# Side-chain replacements in a nanobody against a Paenibacillus DUF3168 protein

The nanobody covers a mostly helical surface of a DUF3168 domain-containing protein from Paenibacillus, where tyrosines and methionines lie among polar and charged side chains, many of them acidic.

Target sequence: MSVEQLRGQIIRALEQYYPEVPVYDGGEEPGEAYFYPGLISATYDRQREGRYMAIYRFGIRYKKASLLEGEHCADGLSEALAMMQGEAGAYRIVRQAWEAGAAEEGPLFTADFMLYLQSERTEAQKIARMSGGERLK

Starting nanobody: EVQLVESGGGLVQAGGSLGLSCSASGLTVSSYPMGWYRQAPGKQREFVARIFPKGHTIYADTVKGRFTISRDNAKNTVYLQMNSLKPEDTAVYYCSSILGRDDIYWGQGTLVTVSS

Folding the sequences together gives this model.
Amino acid sequence: MSVEQLRGQIIRALEQYYPEVPVYDGGEEPGEAYFYPGLISATYDRQREGRYMAIYRFGIRYKKASLLEGEHCADGLSEALAMMQGEAGAYRIVRQAWEAGAAEEGPLFTADFMLYLQSERTEAQKIARMSGGERLK
Amino acid sequence: EVQLVESGGGLVQAGGSLGLSCSASGLTVSSYPMGWYRQAPGKQREFVARIFPKGHTIYADTVKGRFTISRDNAKNTVYLQMNSLKPEDTAVYYCSSILGRDDIYWGQGTLVTVSS
Repeated sequence: MSVEQLRGQIIRALEQYYPEVPVYDGGEEPGEAYFYPGLISATYDRQREGRYMAIYRFGIRYKKASLLEGEHCADGLSEALAMMQGEAGAYRIVRQAWEAGAAEEGPLFTADFMLYLQSERTEAQKIARMSGGERLK
Repeated sequence: EVQLVESGGGLVQAGGSLGLSCSASGLTVSSYPMGWYRQAPGKQREFVARIFPKGHTIYADTVKGRFTISRDNAKNTVYLQMNSLKPEDTAVYYCSSILGRDDIYWGQGTLVTVSS
């Protein structure tokens, strides 16, 4: 699963659960309060044989919202993301957090998505060993 | 199998009140986001209200302060109390449930007509 696919799923969940709140993904900024989803960080922990454990931290900033509005939707955002998690088994949500932001930034809700990735180089090395030869890219 | 059955629709004068009910079977209303949508003739179906498993509620701007969504877990029923009704609230009202990603279930609808 790519970062773009995961962002797309997050946007769809926001639109499904909060249809009255715009989701900003570039272009003209909405005049009302809106969600701004984005990747905050990605970490990759090397496992065995080219397998990586990745953690994608996504943030959903609630822009132009009051602190109280942010607090009121924290449980709903948690439910929206929990509904996503069980779907394909492609990832697990291993952390969720909410924090008040600076006045100009607005509240931030974060979730960490854990998934396993396989490098193509290591797959080529496994194939070469299985066929009894060393294979270059 | 999931079934959502709306009731309580009818004819009411502007400024009046009406309560809708949604009886659910095949799911537990406290375990899933439950909601109301409406569709006026010739219009697309639009969001009205949602109640989340933990009790948080949200409303369309056009109904805030006039409509209240609630549920009775013992009766496995969701309600929509509609006050200060306007002719533009005339629509078929649908109960909904979000069961998974892209998995929204609908009832058959109940007609609400608000006369001026």

Initially, the binder's CDR2 lies across target Y17, Y18 and the helix running from H72 to E79. CDR3 reaches target Q9, R12 and Q16, CDR1 meets Y17 and M83, and the framework covers P19 and E20. Numbering is sequential along each chain, with no antibody scheme. All structures and binding effects here are computed, not measured. Each candidate is built on the current lead, the best design so far, and compared with it.

## R50K and Y59E

With R50K and Y59E in CDR2, predicted binding is reduced. Binder R50 hydrogen-bonds to the backbone of target Q16 and Y17, while Y59 only grazes target E20. Lysine may be unable to reproduce arginine's spread of donors, but the candidate cannot be placed reliably enough to check.

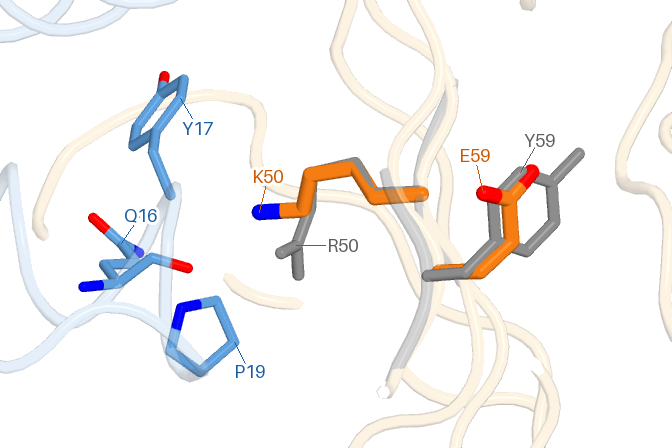
R50K and Y59E overlaid on the earlier pose, with old side chains gray, new ones orange, and target Q16, Y17 and P19 blue. Only one of the repeated predictions is pictured each time, with dashes for its possible hydrogen bonds; the text follows the consensus of the predictions, so the two can differ.

## P33I and R101G

P33I with R101G is predicted to destabilize the complex. In the current lead, CDR1's P33 rests against target Y17, and CDR3's R101 hydrogen-bonds to target Q9 and touches E87. The new pose is uncertain, though glycine has no side chain to keep those arginine contacts.

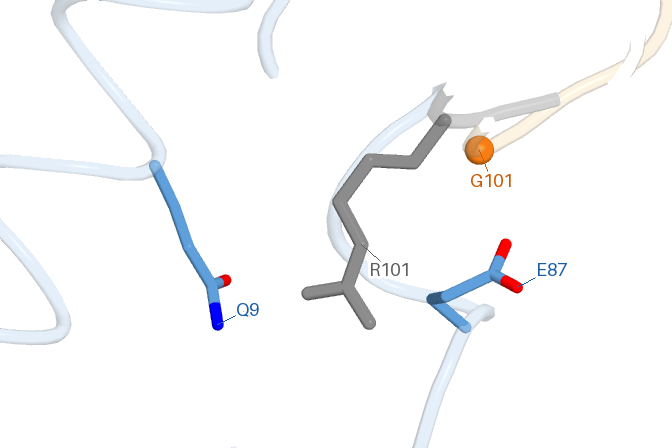
R101G overlaid on the earlier pose, with target Q9 and E87.

## L99Y and D103T

The CDR3 replacements L99Y and D103T reduce predicted binding. Binder L99 only brushes target M83, as D103 does target Q16. With no dependable pose for the candidate, these marginal contacts leave the loss unexplained.

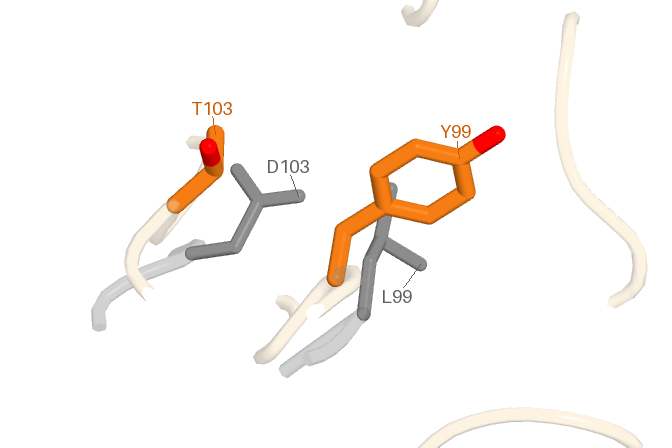
L99Y and D103T, with no target residue near enough to draw.

## G100P and R101L

Predicted binding is reduced when CDR3 takes G100P and R101L. Binder G100 sits at the fringe of target Q16 and M83, and leucine cannot make R101's side-chain hydrogen bond to target Q9. Proline may also constrain the loop, but the pose is unresolved and neither replacement is isolated.

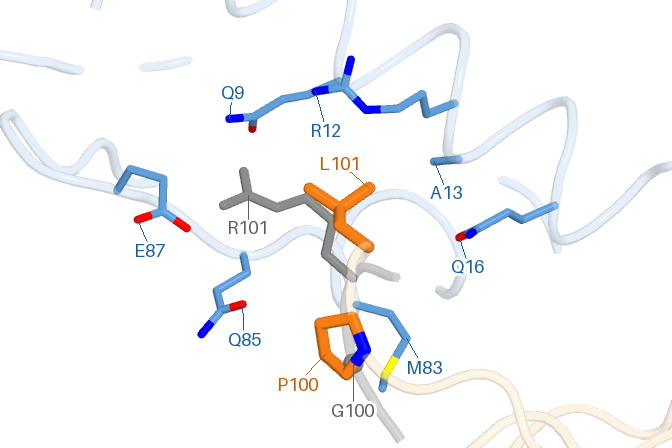
G100P and R101L near target Q9, R12, Q16, M83 and E87.

## H56Y and I98F

Combining H56Y and I98F reduces predicted binding. CDR2's H56 lies against target H72 and hydrogen-bonds to its backbone, while CDR3's I98 contacts target Q16 and Y17. Both replacements add bulk, but no trustworthy pose shows whether crowding is responsible.

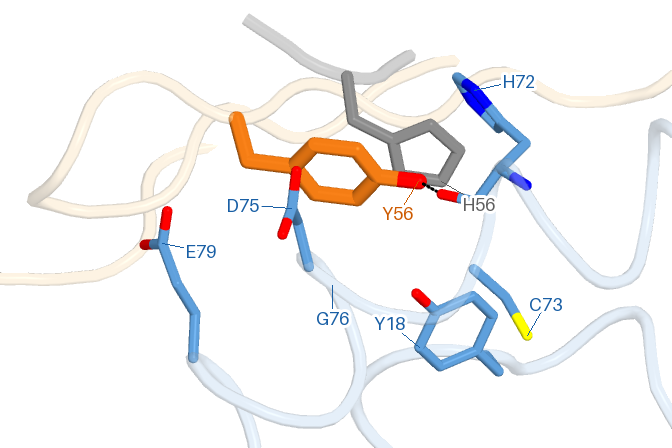
H56Y beside target Y18, H72, D75 and E79.

## P53I and I104S

With P53I and I104S, predicted binding is greatly improved. In CDR2, I53 keeps proline's contact with target E79 and adds a hydrogen bond to it through the binder backbone. Proline lacks an amide hydrogen, so supplying one beside a carboxylate plausibly helps. In CDR3, S104 largely gives up I104's contact with target Q16. Their contributions cannot be separated, and both pass into the current lead.

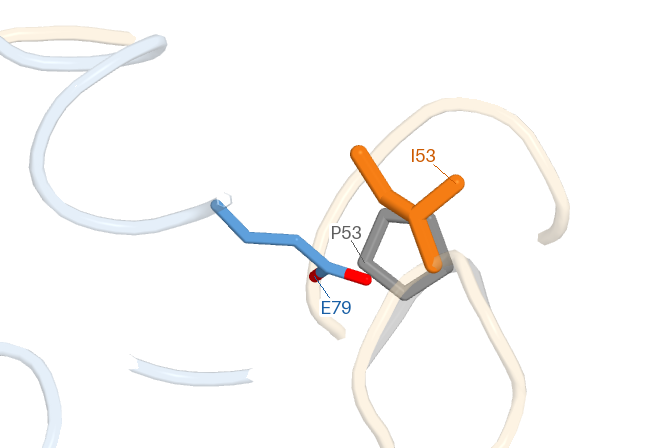
P53I next to target E79.

## I58K and S104P

I58K plus S104P is predicted to destabilize the complex strongly. CDR2's I58 leans on target Y18, whereas binder S104 hardly reaches target Q16. No reliable pose emerges, so a charge in a nonpolar contact and a constrained CDR3 backbone are only possible causes.

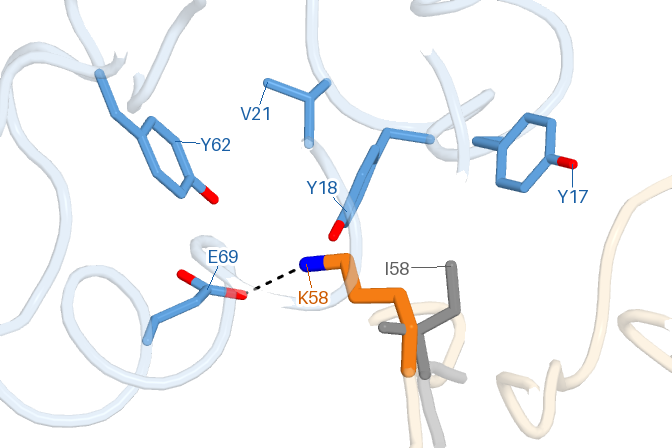
I58K among target Y17, Y18, V21, Y62 and E69.

## F52Y and D103R

F52Y and D103R sharply reduce predicted binding. CDR2's F52 nestles among target Y17, Y18, G76 and E79, while binder D103 skims target Q16. An added hydroxyl might fit poorly in that enclosed site, although the pose is uncertain and the charge reversal could also matter.

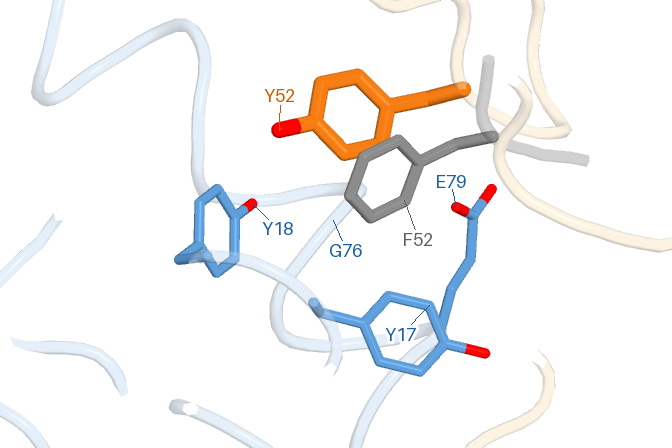
F52Y with target Y17, Y18, G76 and E79.

## I58V and D103K

For I58V with D103K, predicted binding is reduced. The smaller V58 still meets target Y18, and K103 loses aspartate's faint contact with target Q16. Thinner packing or the reversed charge may contribute, but the contacts change too little to decide.

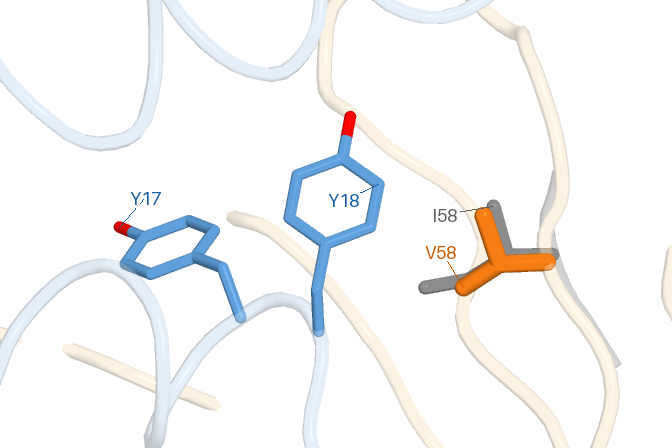
I58V beside target Y17 and Y18.

## I98W and D102Q

The pair I98W and D102Q is predicted to destabilize the complex greatly. Binder W98 retains contact with target Q16 but loses Y17. Neutral Q102 forfeits D102's salt bridge to target R12 and finds no lasting substitute. Either loss could loosen CDR3.

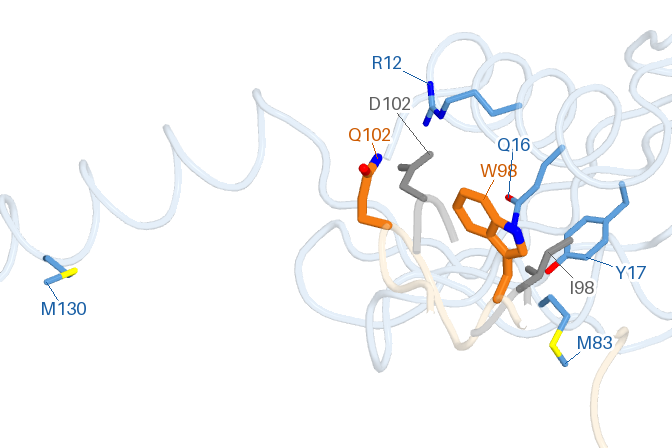
I98W and D102Q with target R12, Q16, Y17, M83 and M130.

## F52N and I53H

Predicted binding is much reduced by F52N and I53H. They remove the binder's phenyl ring from beside target Y17 and Y18, and its isoleucine from against target E79. Small, polar asparagine probably fills the ring's space poorly, though the candidate has no credible pose to confirm it.

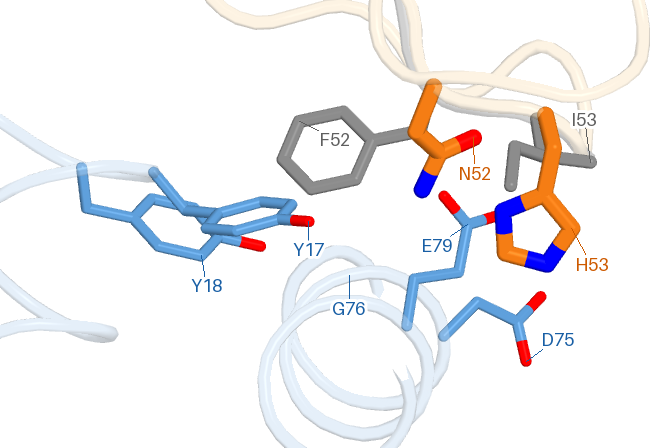
F52N and I53H overlaid on the earlier pose, with target Y17, Y18, D75, G76 and E79.

## K54R and I98F

K54R with I98F leaves predicted binding essentially unchanged. Binder K54 touches target D75 and hydrogen-bonds through its backbone to E79. R54 keeps this, adding salt bridges to both and hydrogen bonds to target S78 and the D75 backbone. Binder F98 preserves contact with target Q16 and Y17 and gains a backbone hydrogen bond to Y17. The cost of desolvating polar groups may offset the new bonds. Neither replacement is kept.

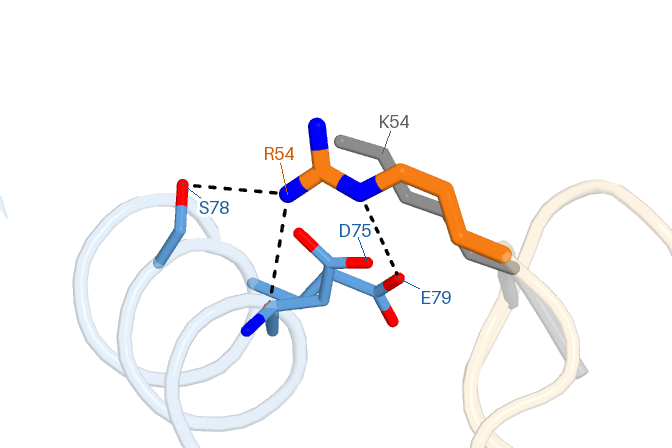
K54R with target D75, S78 and E79.

## Y32G and I98V

Together, Y32G and I98V greatly reduce predicted binding. CDR1's Y32 by now only grazes target M83, and glycine makes no persistent contact. Binder V98 still meets target Q16 and Y17. The contacts do not explain so large a loss; a more flexible CDR1 or looser packing by valine might.

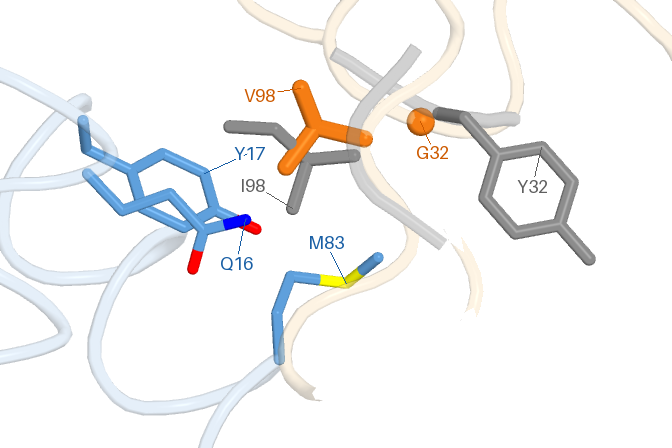
Y32G and I98V with target Q16, Y17 and M83.

## L99K and R101L

L99K with R101L is predicted to stabilize the complex substantially. K99 drops leucine's slight contact with target M83. L101 gives up arginine's hydrogen bond to target Q9, but settles against Q9, R12, A13 and M83 and makes a backbone hydrogen bond to E87. Nearby, binder D102 gains packing against target R12, and D103 a backbone hydrogen bond to Q16.

Leucine seems to suit the nonpolar parts of this patch, letting CDR3 sit closer. Its earlier loss alongside G100P suggests that the surrounding sequence matters. Both replacements join the current lead.

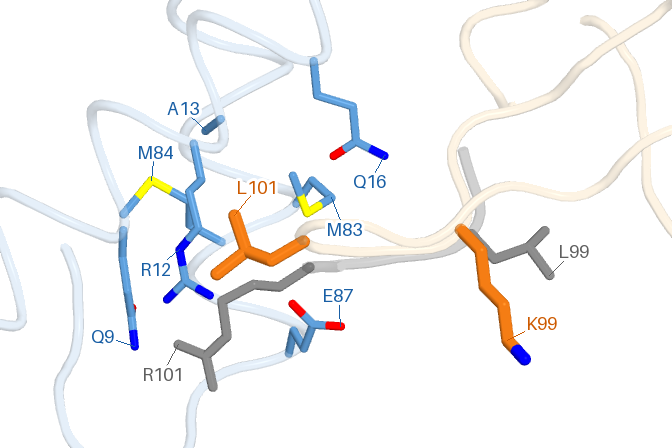
L99K and R101L near target Q9, R12, A13, M83 and E87.

## Y32K and Y59P

Predicted binding is improved with Y32K and Y59P. Binder position 32 now has no consistent target contact as either residue, and position 59 stays at the margin of target E20. The contacts offer no explanation, though an effect on loop shape is conceivable. Both are carried forward.

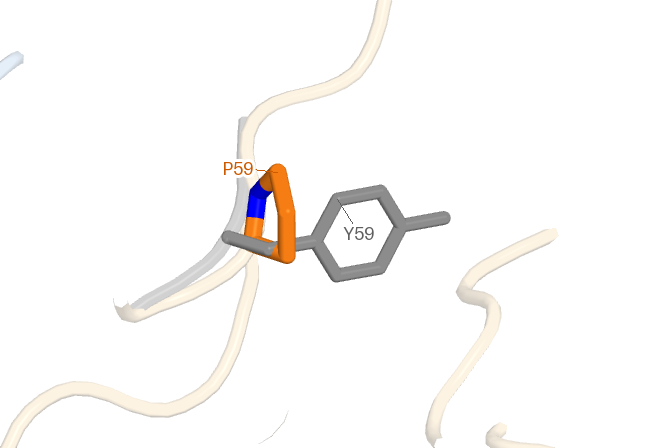
Y59P, with no target residue within drawing range.

## I53Y and I98F

Introducing I53Y and I98F is predicted to destabilize the complex severely. In the current lead, I53 contacts target E79 and I98 contacts target Q16 and Y17. The new pose is unreliable. Since F98 is accommodated alongside K54R, tyrosine is a reasonable suspect, but that comparison involves a different lead.

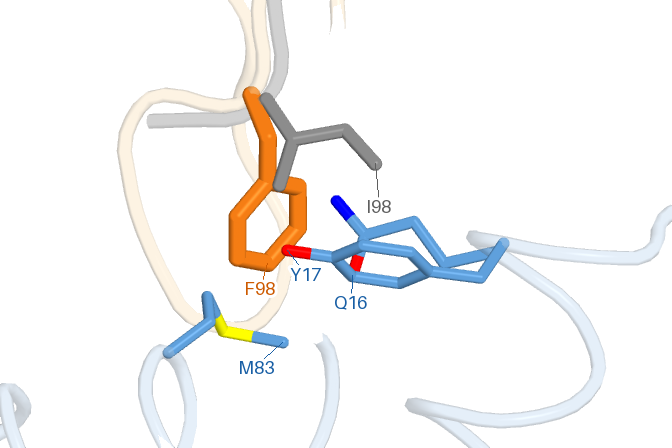
I98F overlaid on the earlier pose, with target Q16, Y17 and M83.

## I53N and K54G

I53N and K54G reduce predicted binding. Both positions keep their backbone hydrogen bonds to target E79, and N53 still lies against it. Glycine, however, loses the packing and salt bridge that K54 makes with target D75 in the current lead. Binder L101's backbone bond to target E87 also disappears. These losses plausibly account for the decline, and the current lead stands.

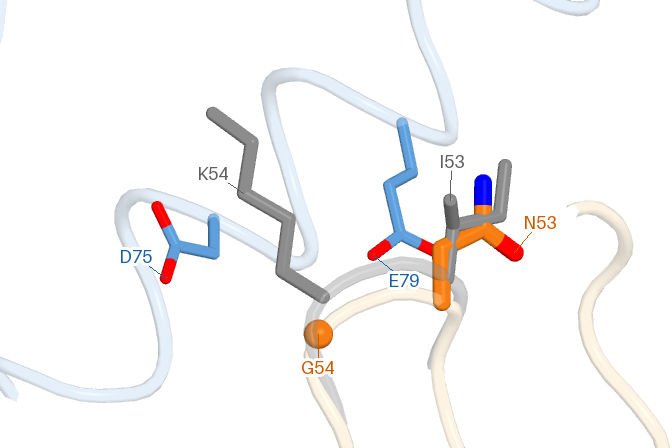
I53N and K54G with target D75 and E79.

## The final design

The best design carries Y32K, P53I, Y59P, L99K, R101L and I104S. Its predicted binding is greatly improved over the start, and its interface is modelled with confidence.

Final sequence: EVQLVESGGGLVQAGGSLGLSCSASGLTVSSKPMGWYRQAPGKQREFVARIFIKGHTIPADTVKGRFTISRDNAKNTVYLQMNSLKPEDTAVYYCSSIKGLDDSYWGQGTLVTVSS

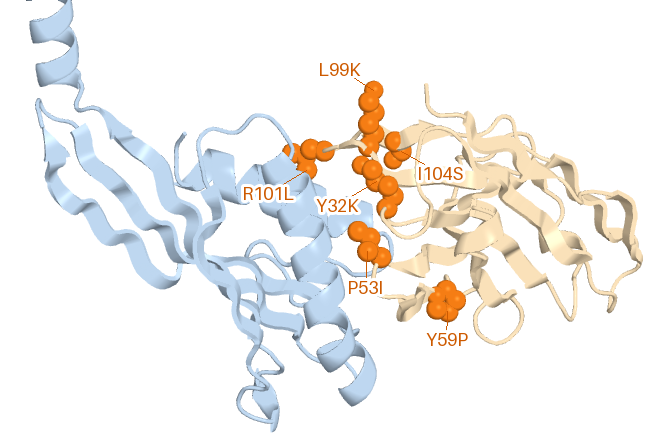
The whole final complex, target pale blue and binder pale orange, with side chains that differ from the start as orange spheres.

## What this target wants

Because every replacement comes paired, preferences at single positions are inferences. In CDR2, the predictions favor R50 against the backbone of target Q16 and Y17, and nonpolar F52 and I58 against the target's tyrosines. Along the acidic helix they favor isoleucine at binder position 53, with its backbone available to target E79, a positive side chain at 54 near target D75, and H56 beside target H72.

In CDR3, they favor a medium-sized hydrophobic residue at 98 over target Q16 and Y17, glycine at 100, leucine at 101 against target A13 and M83, and aspartate at 102 facing target R12. Keeping binder P33 and D103 also looks prudent.

The predictions disfavor candidates that make binder positions 52 or 58 more polar, remove the charge at 54 or 102, or put proline at 100 or 104. Larger aromatic side chains at 53, 56 or 98 show no predicted benefit in the pairs tried, and extra polar contacts alone do not guarantee one.